# Building a helical binder around an exposed tryptophan

The most distinctive feature of this binding site is a tryptophan in a loop, a broad aromatic surface with acidic residues on both sides. The target is an Imm7 family immunity protein from *Kribbella lupini*, and the binder is a 94-residue helical minibinder. Every structure and every outcome described here was computed by a model, not measured at the bench.

Target sequence: MHEVNLWFCLQEAGDDWEFAEVREKALRIEQLITGFDAHTIKADFRILNGKYYVTLTCFANRPRAHELGIIDSLVSEVVHLLPGSYGLIYERDDERTDFPGHDAFKVTVLARGKLSVRVDPFLSPVSLVVDDEEGMSDGG

Starting binder sequence: MSEEELRALLKKFAKKADKDEAEYLIKLIEKILKEEKPKRKNVLEFMRYFMEVAYEKVPEEAFALGEALKEAYRSGKIKEVLEELKKELEKSLQ

Here is the predicted structure of the unmutated complex.
């Protein structure tokens, strides 16, 4: 099972007062997401209170190159066009053998044009927080 | 732009804003008016939403309005201009 939940607030870096340029760049992101072609992906673009928001969910039985490519294209475009953007990508692959493993969610933090990756501190480890507790994890 | 031209454009803007837009703009303006010296971040927050409404409701005037409000901020006159805008928005709500 591969689960991805993404949200970003799109904005320019610093105190840039070029409102028309930011709007143009944000609308290019909207155009990008309307072109996504995968039934496992739902994406939305919203303007609220002078701010631009993107959400994306992807739920699939395994991570696939097509859906990963769509998600990567969105993240890459946001980082390059709107380096002041911020938000989170929460994801889990319950068959994952690399970081952070199958028993945890991976959190990618977008802030100030930089991505940082960490283990989710809220629902991880899944066996202890999400699953029913019967002493399974200590093997006793 | 002259003060009289700006006042006329602000009046036009206020007549085009809908109820929800006017109410939220008034909230943002009031946050700025409570400050002895306006904080840059609060003016920027107001400007972002003002420009969103302006692009939709007064598209031909939006750029000129944006430049005039930036200049009002730079010259220390933003609170006077926002008091006038607030007054016009309140009229539109009655």
């Amino acid at each position: 099972m591969h689960e991805v939940n993404l949200w970003f607030c799109l904005q320019e870096a610093g105190d840039d007062w070029e409102f028309a340029e930011v709007r143009e760049k944000a609308l290019r992101i909207e155009q990008l997401i309307t072109g996504f072609d995968a039934h496992t992906i739902k994406a939305d673009f919203r303007i609220l209170n002078g701010k631009y928001y993107v959400t994306l969910t992807c739920f699939a039985n395994r991570p696939r190159a097509h859906e990963l490519g769509i998600i990567d294209s969105l993240v890459s475009e946001v980082v390059h066009l709107l380096p002041g953007s911020y938000g989170l990508i929460y994801e889990r692959d319950d068959e994952r053998t690399d970081f952070p493993g199958h028993d945890a969610f991976k959190v990618t933090v977008l802030a100030r044009g930089k991505l940082s990756v960490r283990v989710d501190p809220f629902l991880s480890p899944v066996s202890l927080v999400v699953d029913d507790e019967e002493g399974m994890s200590d093997g006793g | 732009m002259s003060e009289e031209e700006l006042r006329a454009l602000l009046k036009k803007f206020a007549k085009k804003a809908d109820k929800d837009e006017a109410e939220y703009l008034i909230k943002l303006i009031e946050k700025i008016l409570k400050e002895e010296k306006p904080k840059r971040k609060n003016v920027l927050e107001f400007m972002r939403y003002f420009m969103e409404v302006a692009y939709e409701k007064v598209p031909e005037e939006a750029f000129a309005l944006g430049e005039a409000l930036k200049e009002a901020y730079r010259s220390g006159k933003i609170k006077e201009v926002l008091e006038e805008l607030k007054k016009e928005l309140e009229k539109s709500l009655q």

The tryptophan is target Trp17. Its loop also carries Asp15, Asp16 and Glu18, and it leads into a helix presenting Phe19, Ala20 and Arg23. Beside these lies a second patch, made of strand residues Ile47, Leu48 and Lys51 and the loop residues Asn49 and Gly50.

The binder covers this surface mainly with its third helix. Binder Val43, Leu44 and Met47 sit against Trp17, the latter two also reaching Phe19, while Glu52 and Tyr55 hydrogen-bond to target backbone. Lys70 and Tyr73, on helix 4, approach Trp17 as well, and Tyr24 on helix 2 touches Asn49. Each variant below was built on the best sequence so far, called the parent sequence.

## R40E

This mutation reversed the charge of a helix 3 residue beside the tryptophan loop, and it was predicted to boost binding. In the starting design, binder Arg40 formed a salt bridge with target Asp15 and lay against Trp17. Glu40 kept the Trp17 contact and added a hydrogen bond to that residue, but it also sat near Asp15, where two negative charges should repel. The new hydrogen bond may have helped, though the contacts do not fully explain a gain that came at the cost of a salt bridge. R40E was carried forward into the parent sequence.

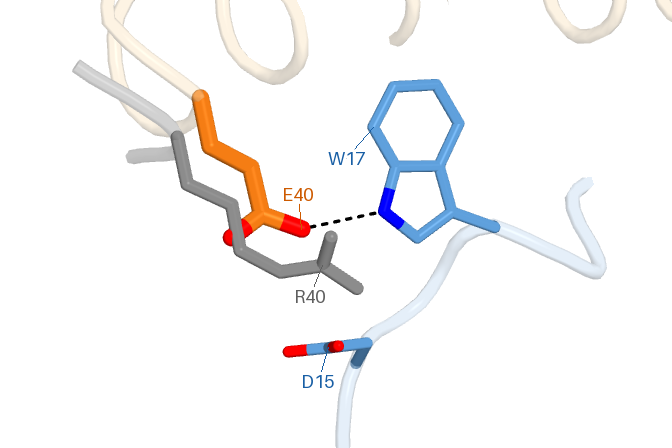
Close-up of R40E, with the old side chain in gray, the new one in orange and target residues Asp15 and Trp17 in blue. Only one of the repeated predictions is pictured each time, with dashes for its possible hydrogen bonds; a bond that most other predictions lack is treated as absent in the text.

## R48N

Here a long, charged side chain in the middle of helix 3 became a short, neutral one. The variant was predicted to diminish binding severely, so the parent sequence stood. Binder Arg48 had rested against target Phe19 and Gly50, bridging the two halves of the site. With Asn48 the model could not place the binder with confidence. Asparagine is probably too short to cover the same ground.

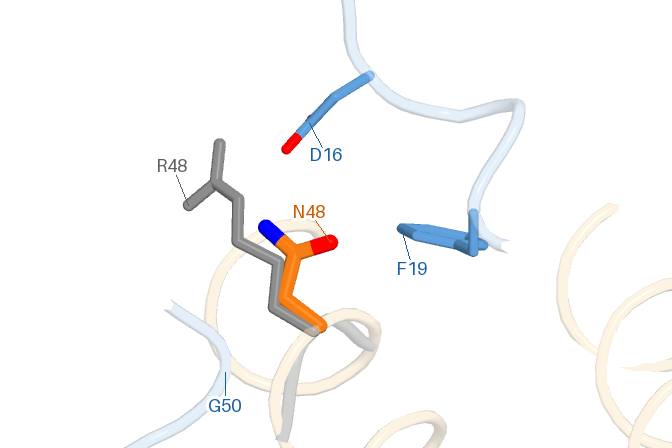
Close-up of R48N, laid onto the earlier design's pose, with target residues Asp16, Phe19 and Gly50.

## Y49L, E52L and Y55F

Three helix 3 residues changed together, all toward less polar side chains. Predicted binding fell drastically, and none of the mutations was kept. In the parent sequence, Tyr49 touched target Asn49, Glu52 hydrogen-bonded to the backbone of Asn49 and Gly50 while contacting Ile47, and Tyr55 hydrogen-bonded to the backbone of Ala20 beside Arg23. The variant gave no reliable pose. Leu52 and Phe55 cannot make those side-chain hydrogen bonds, a likely contributor, but this combination cannot say which mutation did the damage.

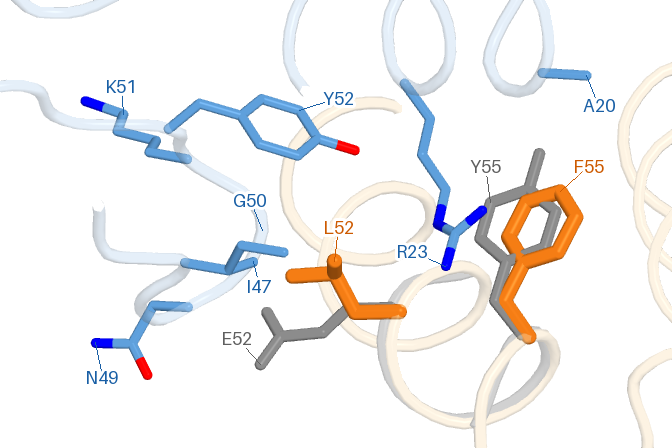
Close-up of E52L and Y55F, laid onto the earlier design's pose, with target residues Ala20, Arg23, Ile47, Asn49, Gly50, Lys51 and Tyr52.

## R48Y

Position 48 changed again, this time to a large aromatic residue. This too was predicted to diminish binding severely, and the parent sequence was unchanged. Arg48 had the same neighbors as before, target Phe19 and Gly50, and Tyr48 left the model without a trustworthy placement. Since tyrosine is bulky, small size cannot be the only problem at this position; arginine's combination of length, flexibility and charge may be what fits.

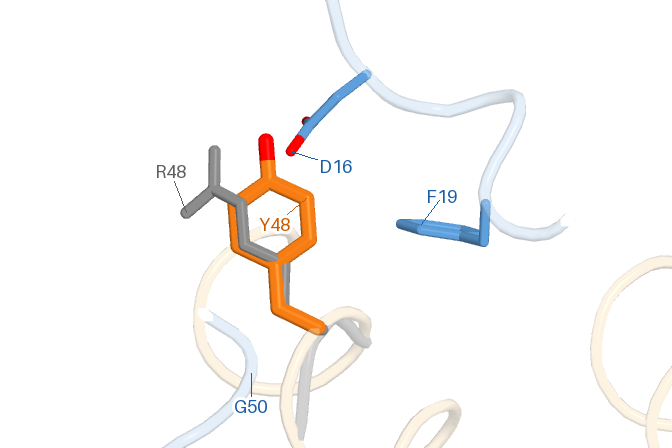
Close-up of R48Y, laid onto the earlier design's pose, with target residues Asp16, Phe19 and Gly50.

## K70V

On helix 4, a long basic residue became a short hydrophobic one. The model predicted a severe loss of binding, and the mutation was dropped. Binder Lys70 had been busy: it paired with target Glu18, hydrogen-bonded to the backbone of Trp17, and lay along Trp17 and Phe19. No confident complex remained with Val70. Valine can offer neither the charge nor the hydrogen bond, which probably contributed to the loss.

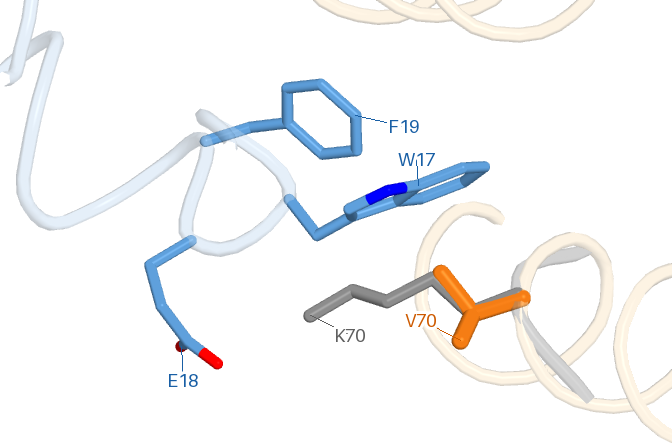
Close-up of K70V, laid onto the earlier design's pose, with target residues Trp17, Glu18 and Phe19.

## Y73H

This mutation exchanged one aromatic ring for a smaller, more polar one on helix 4. Predicted binding was essentially unchanged, and the parent sequence kept its tyrosine. Tyr73 had lain against target Trp17, and His73 did the same. An aromatic ring of either kind seems able to serve here.

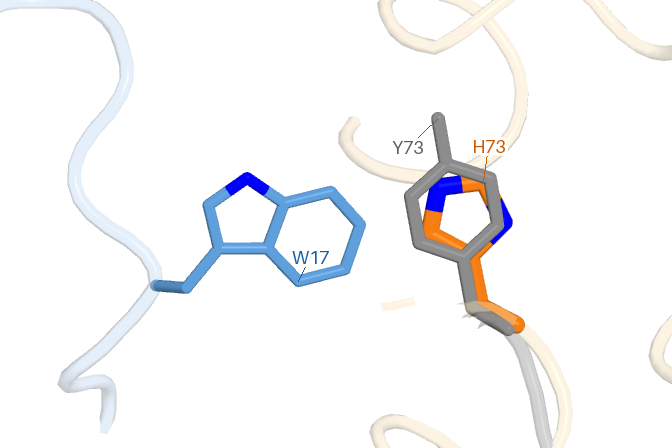
Close-up of Y73H, with target residue Trp17.

## L44F, E52F and K70R

This variant enlarged two helix 3 side chains and replaced the helix 4 lysine with arginine. It was predicted to diminish binding severely and was set aside. Before the change, Leu44 filled the space beside target Trp17 and Phe19, Glu52 held the Asn49–Gly50 backbone, and Lys70 paired with Glu18. Afterward the model found no dependable arrangement. Phe52 loses the acid's hydrogen bonds and Phe44 may be too large, but the three effects cannot be separated here.

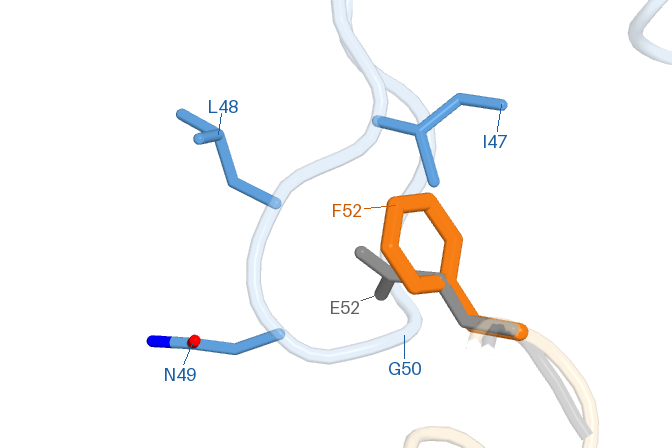
Close-up of E52F, laid onto the earlier design's pose, with target residues Ile47, Leu48, Asn49 and Gly50.

## L44S, E52G and K70G

The same three positions now received small residues. Binding was again predicted to collapse, leaving the parent sequence as it was. The contacts at stake were those just described, with Trp17 and Phe19, with the Asn49–Gly50 backbone, and with Glu18. Glycine has no side chain to replace what Glu52 and Lys70 were doing, and serine offers little hydrophobic surface. Stripping away so much at once plausibly explains the lost pose, without ranking the three mutations.

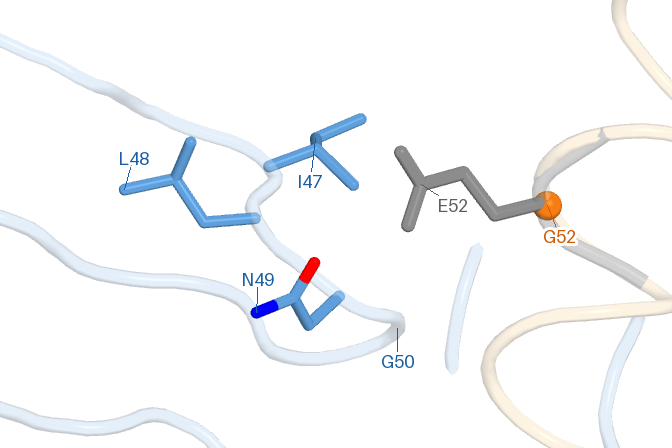
Close-up of E52G, laid onto the earlier design's pose, with target residues Ile47, Leu48, Asn49 and Gly50.

## Y49M

A flexible, unbranched side chain took the place of an aromatic one on helix 3. This was predicted to diminish binding, though without the collapse seen in several other variants, and tyrosine was retained. Both Tyr49 and Met49 touched target Asn49, but the binder as a whole shifted its position. Losing the flat, rigid ring may have loosened the fit.

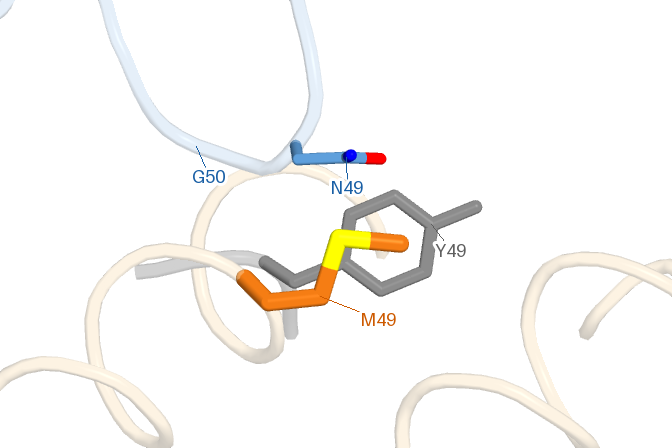
Close-up of Y49M, with target residues Asn49 and Gly50.

## E40M, L44A and Y73H

Three residues facing target Trp17 changed together. The result was a severe predicted loss, and the parent sequence remained in place. Glu40 had hydrogen-bonded to Trp17, Leu44 had covered Trp17 and Phe19, and Tyr73 had lain on Trp17 from helix 4. None of these contacts survived in a confident model. Y73H alone had been neutral, so suspicion falls on the other two mutations or on the combination; Ala44 certainly offers less hydrophobic surface.

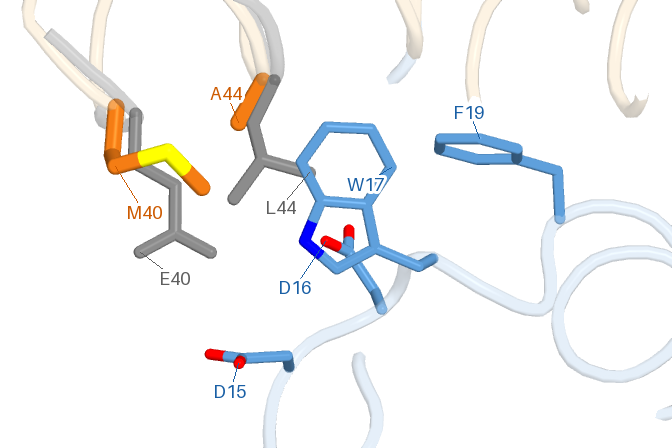
Close-up of E40M and L44A, laid onto the earlier design's pose, with target residues Asp15, Asp16, Trp17 and Phe19.

## E52L

This variant tested leucine at position 52 by itself. It was predicted to diminish binding severely, and Glu52 stayed. The acid's hydrogen bonds to the backbone of target Asn49 and Gly50 are beyond leucine, which is similar in size but nonpolar, and the model lost its confident pose. Loss of polarity is therefore the likeliest cause. The result also shows that E52L could by itself account for the failure of the earlier triple mutant, leaving Y49L and Y55F unjudged.

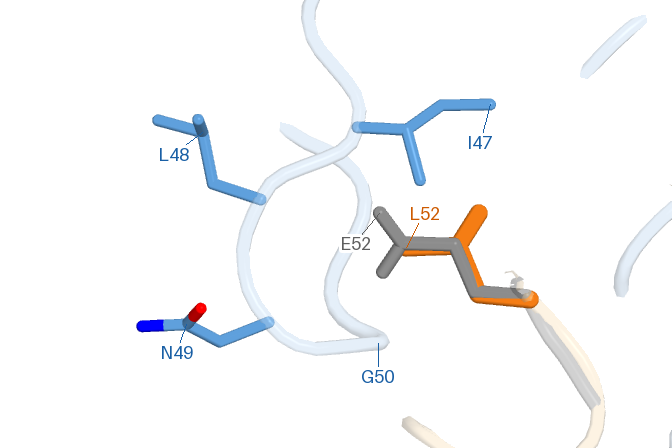
Close-up of E52L, laid onto the earlier design's pose, with target residues Ile47, Leu48, Asn49 and Gly50.

## M47A

A large helix 3 side chain was cut back to a methyl group, and the variant was predicted to boost binding. Met47 had touched target Phe19, and Ala47 still did. Elsewhere the contact list grew shorter: Glu40 no longer lay against Trp17, Lys70 lost its backbone hydrogen bond and its contact with Phe19, and Glu67 came near the like-charged Glu18. These changes do not explain the gain; relief of crowding is one possibility. M47A joined the parent sequence.

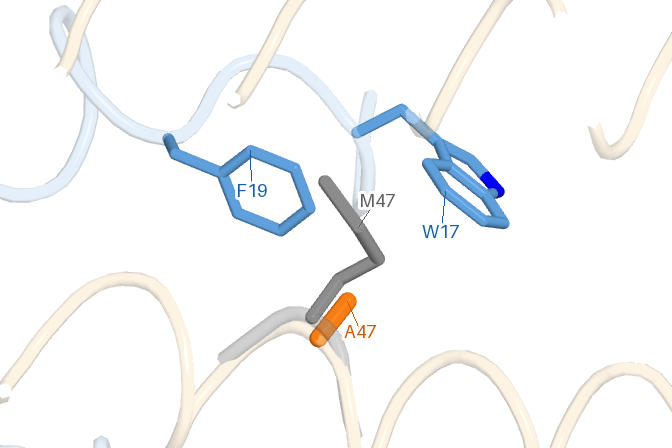
Close-up of M47A, with target residues Trp17 and Phe19.

## K70R

One basic residue replaced another on helix 4. Despite the conserved charge, the variant was predicted to diminish binding severely, and lysine was kept. Lys70 had been paired with target Glu18 and lay against Trp17; with Arg70 there was no confident pose. Positive charge alone is evidently not enough, and arginine's bulkier end group may fit poorly.

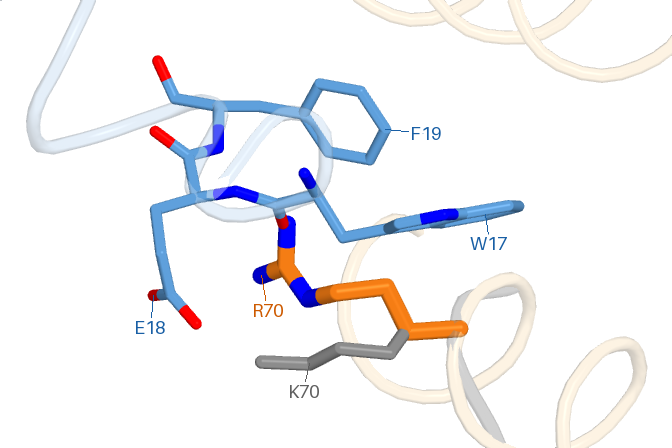
Close-up of K70R, laid onto the earlier design's pose, with target residues Trp17, Glu18 and Phe19.

## L44A

This single mutation shortened the hydrophobic residue at position 44. Predicted binding dropped severely, so the parent sequence held. Leu44 had been in contact with target Asp16, Trp17 and Phe19, and its replacement left no confident pose. Alanine probably covers too little of the two aromatic residues. The mutation was enough to explain the failure of the earlier triple containing it.

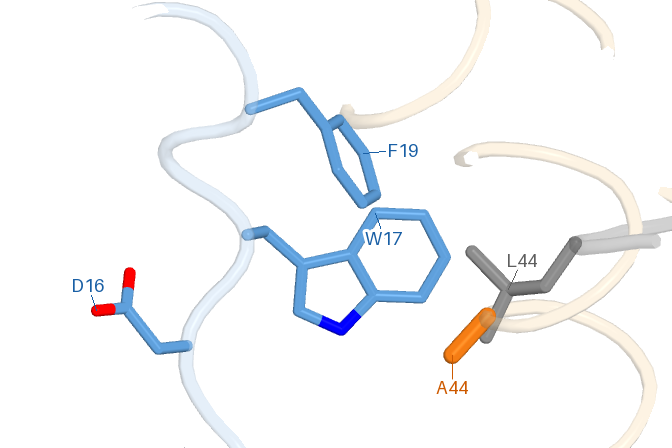
Close-up of L44A, with target residues Asp16, Trp17 and Phe19.

## K27Y, E52Q and F63N

These three mutations fell on helices 2, 3 and 4, and together they were predicted to boost binding. Residue 27 had no steady contact with the target before or after. Gln52 preserved everything Glu52 had done: contact with Ile47 and Gly50, and hydrogen bonds to the backbone of Asn49 and Gly50. Phe63 had touched Ala20, and Asn63 scarcely reached it. Meanwhile Lys70 gained a salt bridge with Asp15, Ala47 reached Trp17, and Leu44 let go of Phe19. The added salt bridge may have helped, but no single mutation can be credited. All three entered the parent sequence.

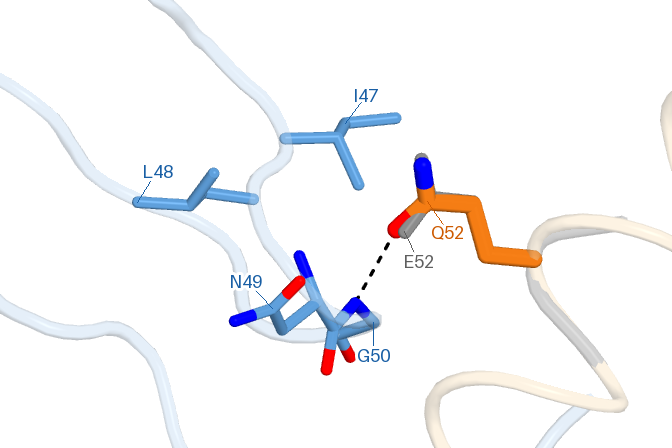
Close-up of E52Q, with target residues Ile47, Leu48, Asn49 and Gly50.

## Y24G, L44F and K70L

This variant removed a helix 2 side chain, enlarged position 44 and made position 70 hydrophobic. It was predicted to diminish binding severely and was not adopted. Tyr24 had touched target Asn49, Leu44 had met Asp16 and Trp17, and Lys70 had bridged to both Asp15 and Glu18. No confident pose remained. Leu70 cannot form salt bridges, a probable factor, but the shares of the other two stay unknown.

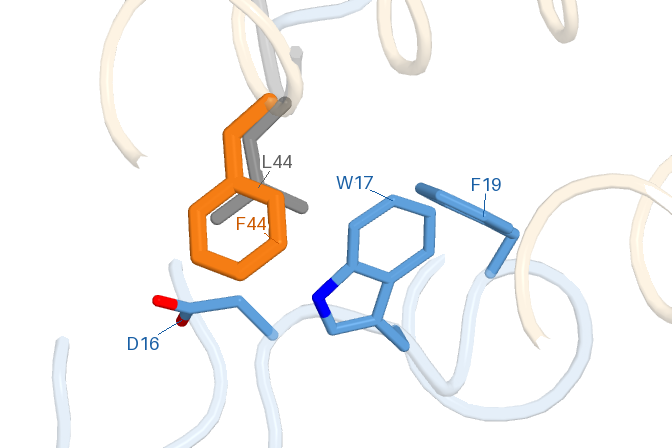
Close-up of L44F, laid onto the earlier design's pose, with target residues Asp16, Trp17 and Phe19.

## K70S

Lysine gave way to a small, neutral, polar residue. Once more binding was predicted to diminish severely, and Lys70 was retained. Its salt bridges with target Asp15 and Glu18 and its contact with Trp17 had no confident counterpart in the variant. Serine has neither the charge nor the length, and its polarity evidently did not compensate.

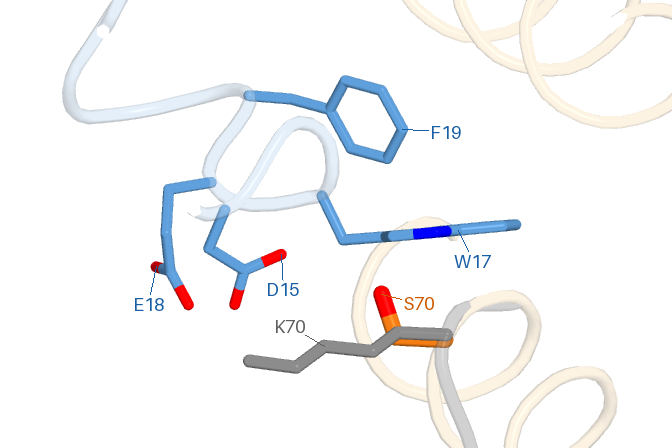
Close-up of K70S, laid onto the earlier design's pose, with target residues Asp15, Trp17, Glu18 and Phe19.

## Y73M

A flexible hydrophobic chain replaced the helix 4 ring. The variant was predicted to diminish binding, and the parent sequence kept Tyr73. Met73 still touched target Trp17, but Lys70 and Arg74 both lost their salt bridges with Asp15. Together with the neutral histidine result, this suggests that an aromatic ring suits the position better.

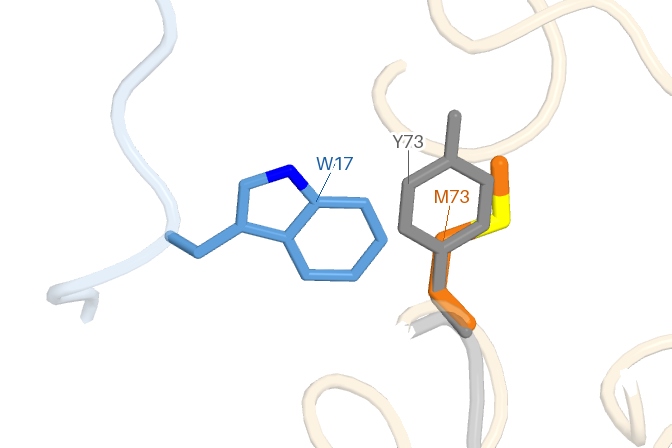
Close-up of Y73M, with target residue Trp17.

## Y24K, Y49F and E67I

These mutations spanned helices 2, 3 and 4. Predicted binding stayed about level, so the parent sequence was left alone. Lys24 exchanged Tyr24's contact with target Asn49 for a hydrogen bond to the same residue, and Phe49 still lay against Asn49. Ile67 removed a negative charge near Glu18 but made no steady contact of its own. The set appears tolerated as a whole, though small opposing effects could be hidden within it.

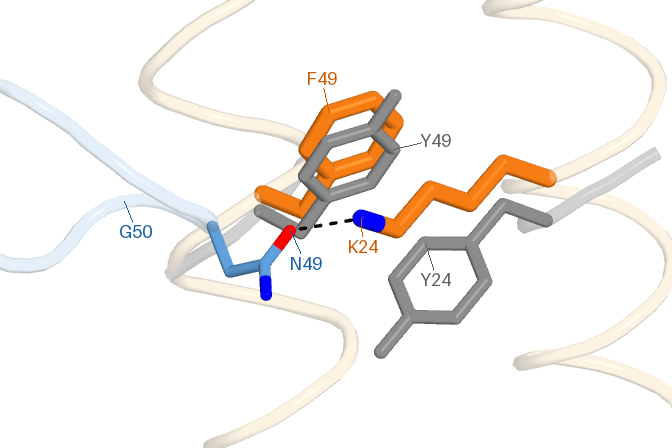
Close-up of Y49F and Y24K, with target residues Asn49 and Gly50.

## The best design

The best design was the parent sequence that carried R40E, M47A, K27Y, E52Q and F63N. Its binding was predicted to be far better than that of the starting design, with a confident interface.

Final binder sequence: MSEEELRALLKKFAKKADKDEAEYLIYLIEKILKEEKPKEKNVLEFARYFMQVAYEKVPEEANALGEALKEAYRSGKIKEVLEELKKELEKSLQ

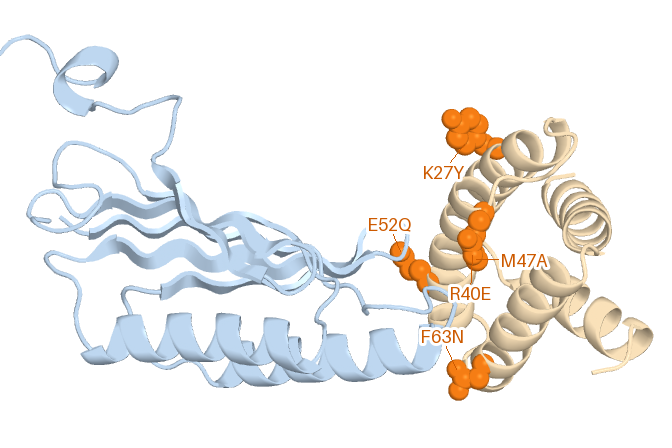
The whole final complex, with the target in pale blue, the binder in pale orange and the side chains that differ from the start as orange spheres.

## What this target wants from a binder

The predictions favor a binder that surrounds Trp17 while holding the Asn49–Gly50 loop. At position 44 they favor leucine: alanine failed alone, while phenylalanine and serine failed only in combinations. Position 47 favored alanine over methionine, a reminder that more side chain is not always better. At position 73 an aromatic ring is the safer choice, since histidine matched tyrosine and methionine did not.

Near the acidic loop, position 70 calls for lysine specifically. Valine, serine and arginine each failed alone, so neither hydrophobicity, small size nor positive charge by itself is a substitute. Position 40 favored glutamate over arginine, even close to Asp15.

Over the second patch, position 52 needs a side chain that can hydrogen-bond to the backbone of Asn49 and Gly50. Glutamate did this, and glutamine did it within a successful combination; leucine failed. Arginine is favored at position 48, where both asparagine and tyrosine failed. Position 49 seems to prefer a ring: methionine was worse, while phenylalanine was tolerated alongside other mutations. Position 24 looks more permissive, as lysine was accepted in that same set. Tyr55, with its hydrogen bond to the backbone of Ala20, is sensible to keep, although its removal was never tested alone.

Above all, the predictions warn against replacing the polar anchors at 52 and 70 with hydrophobic residues, or trimming Leu44.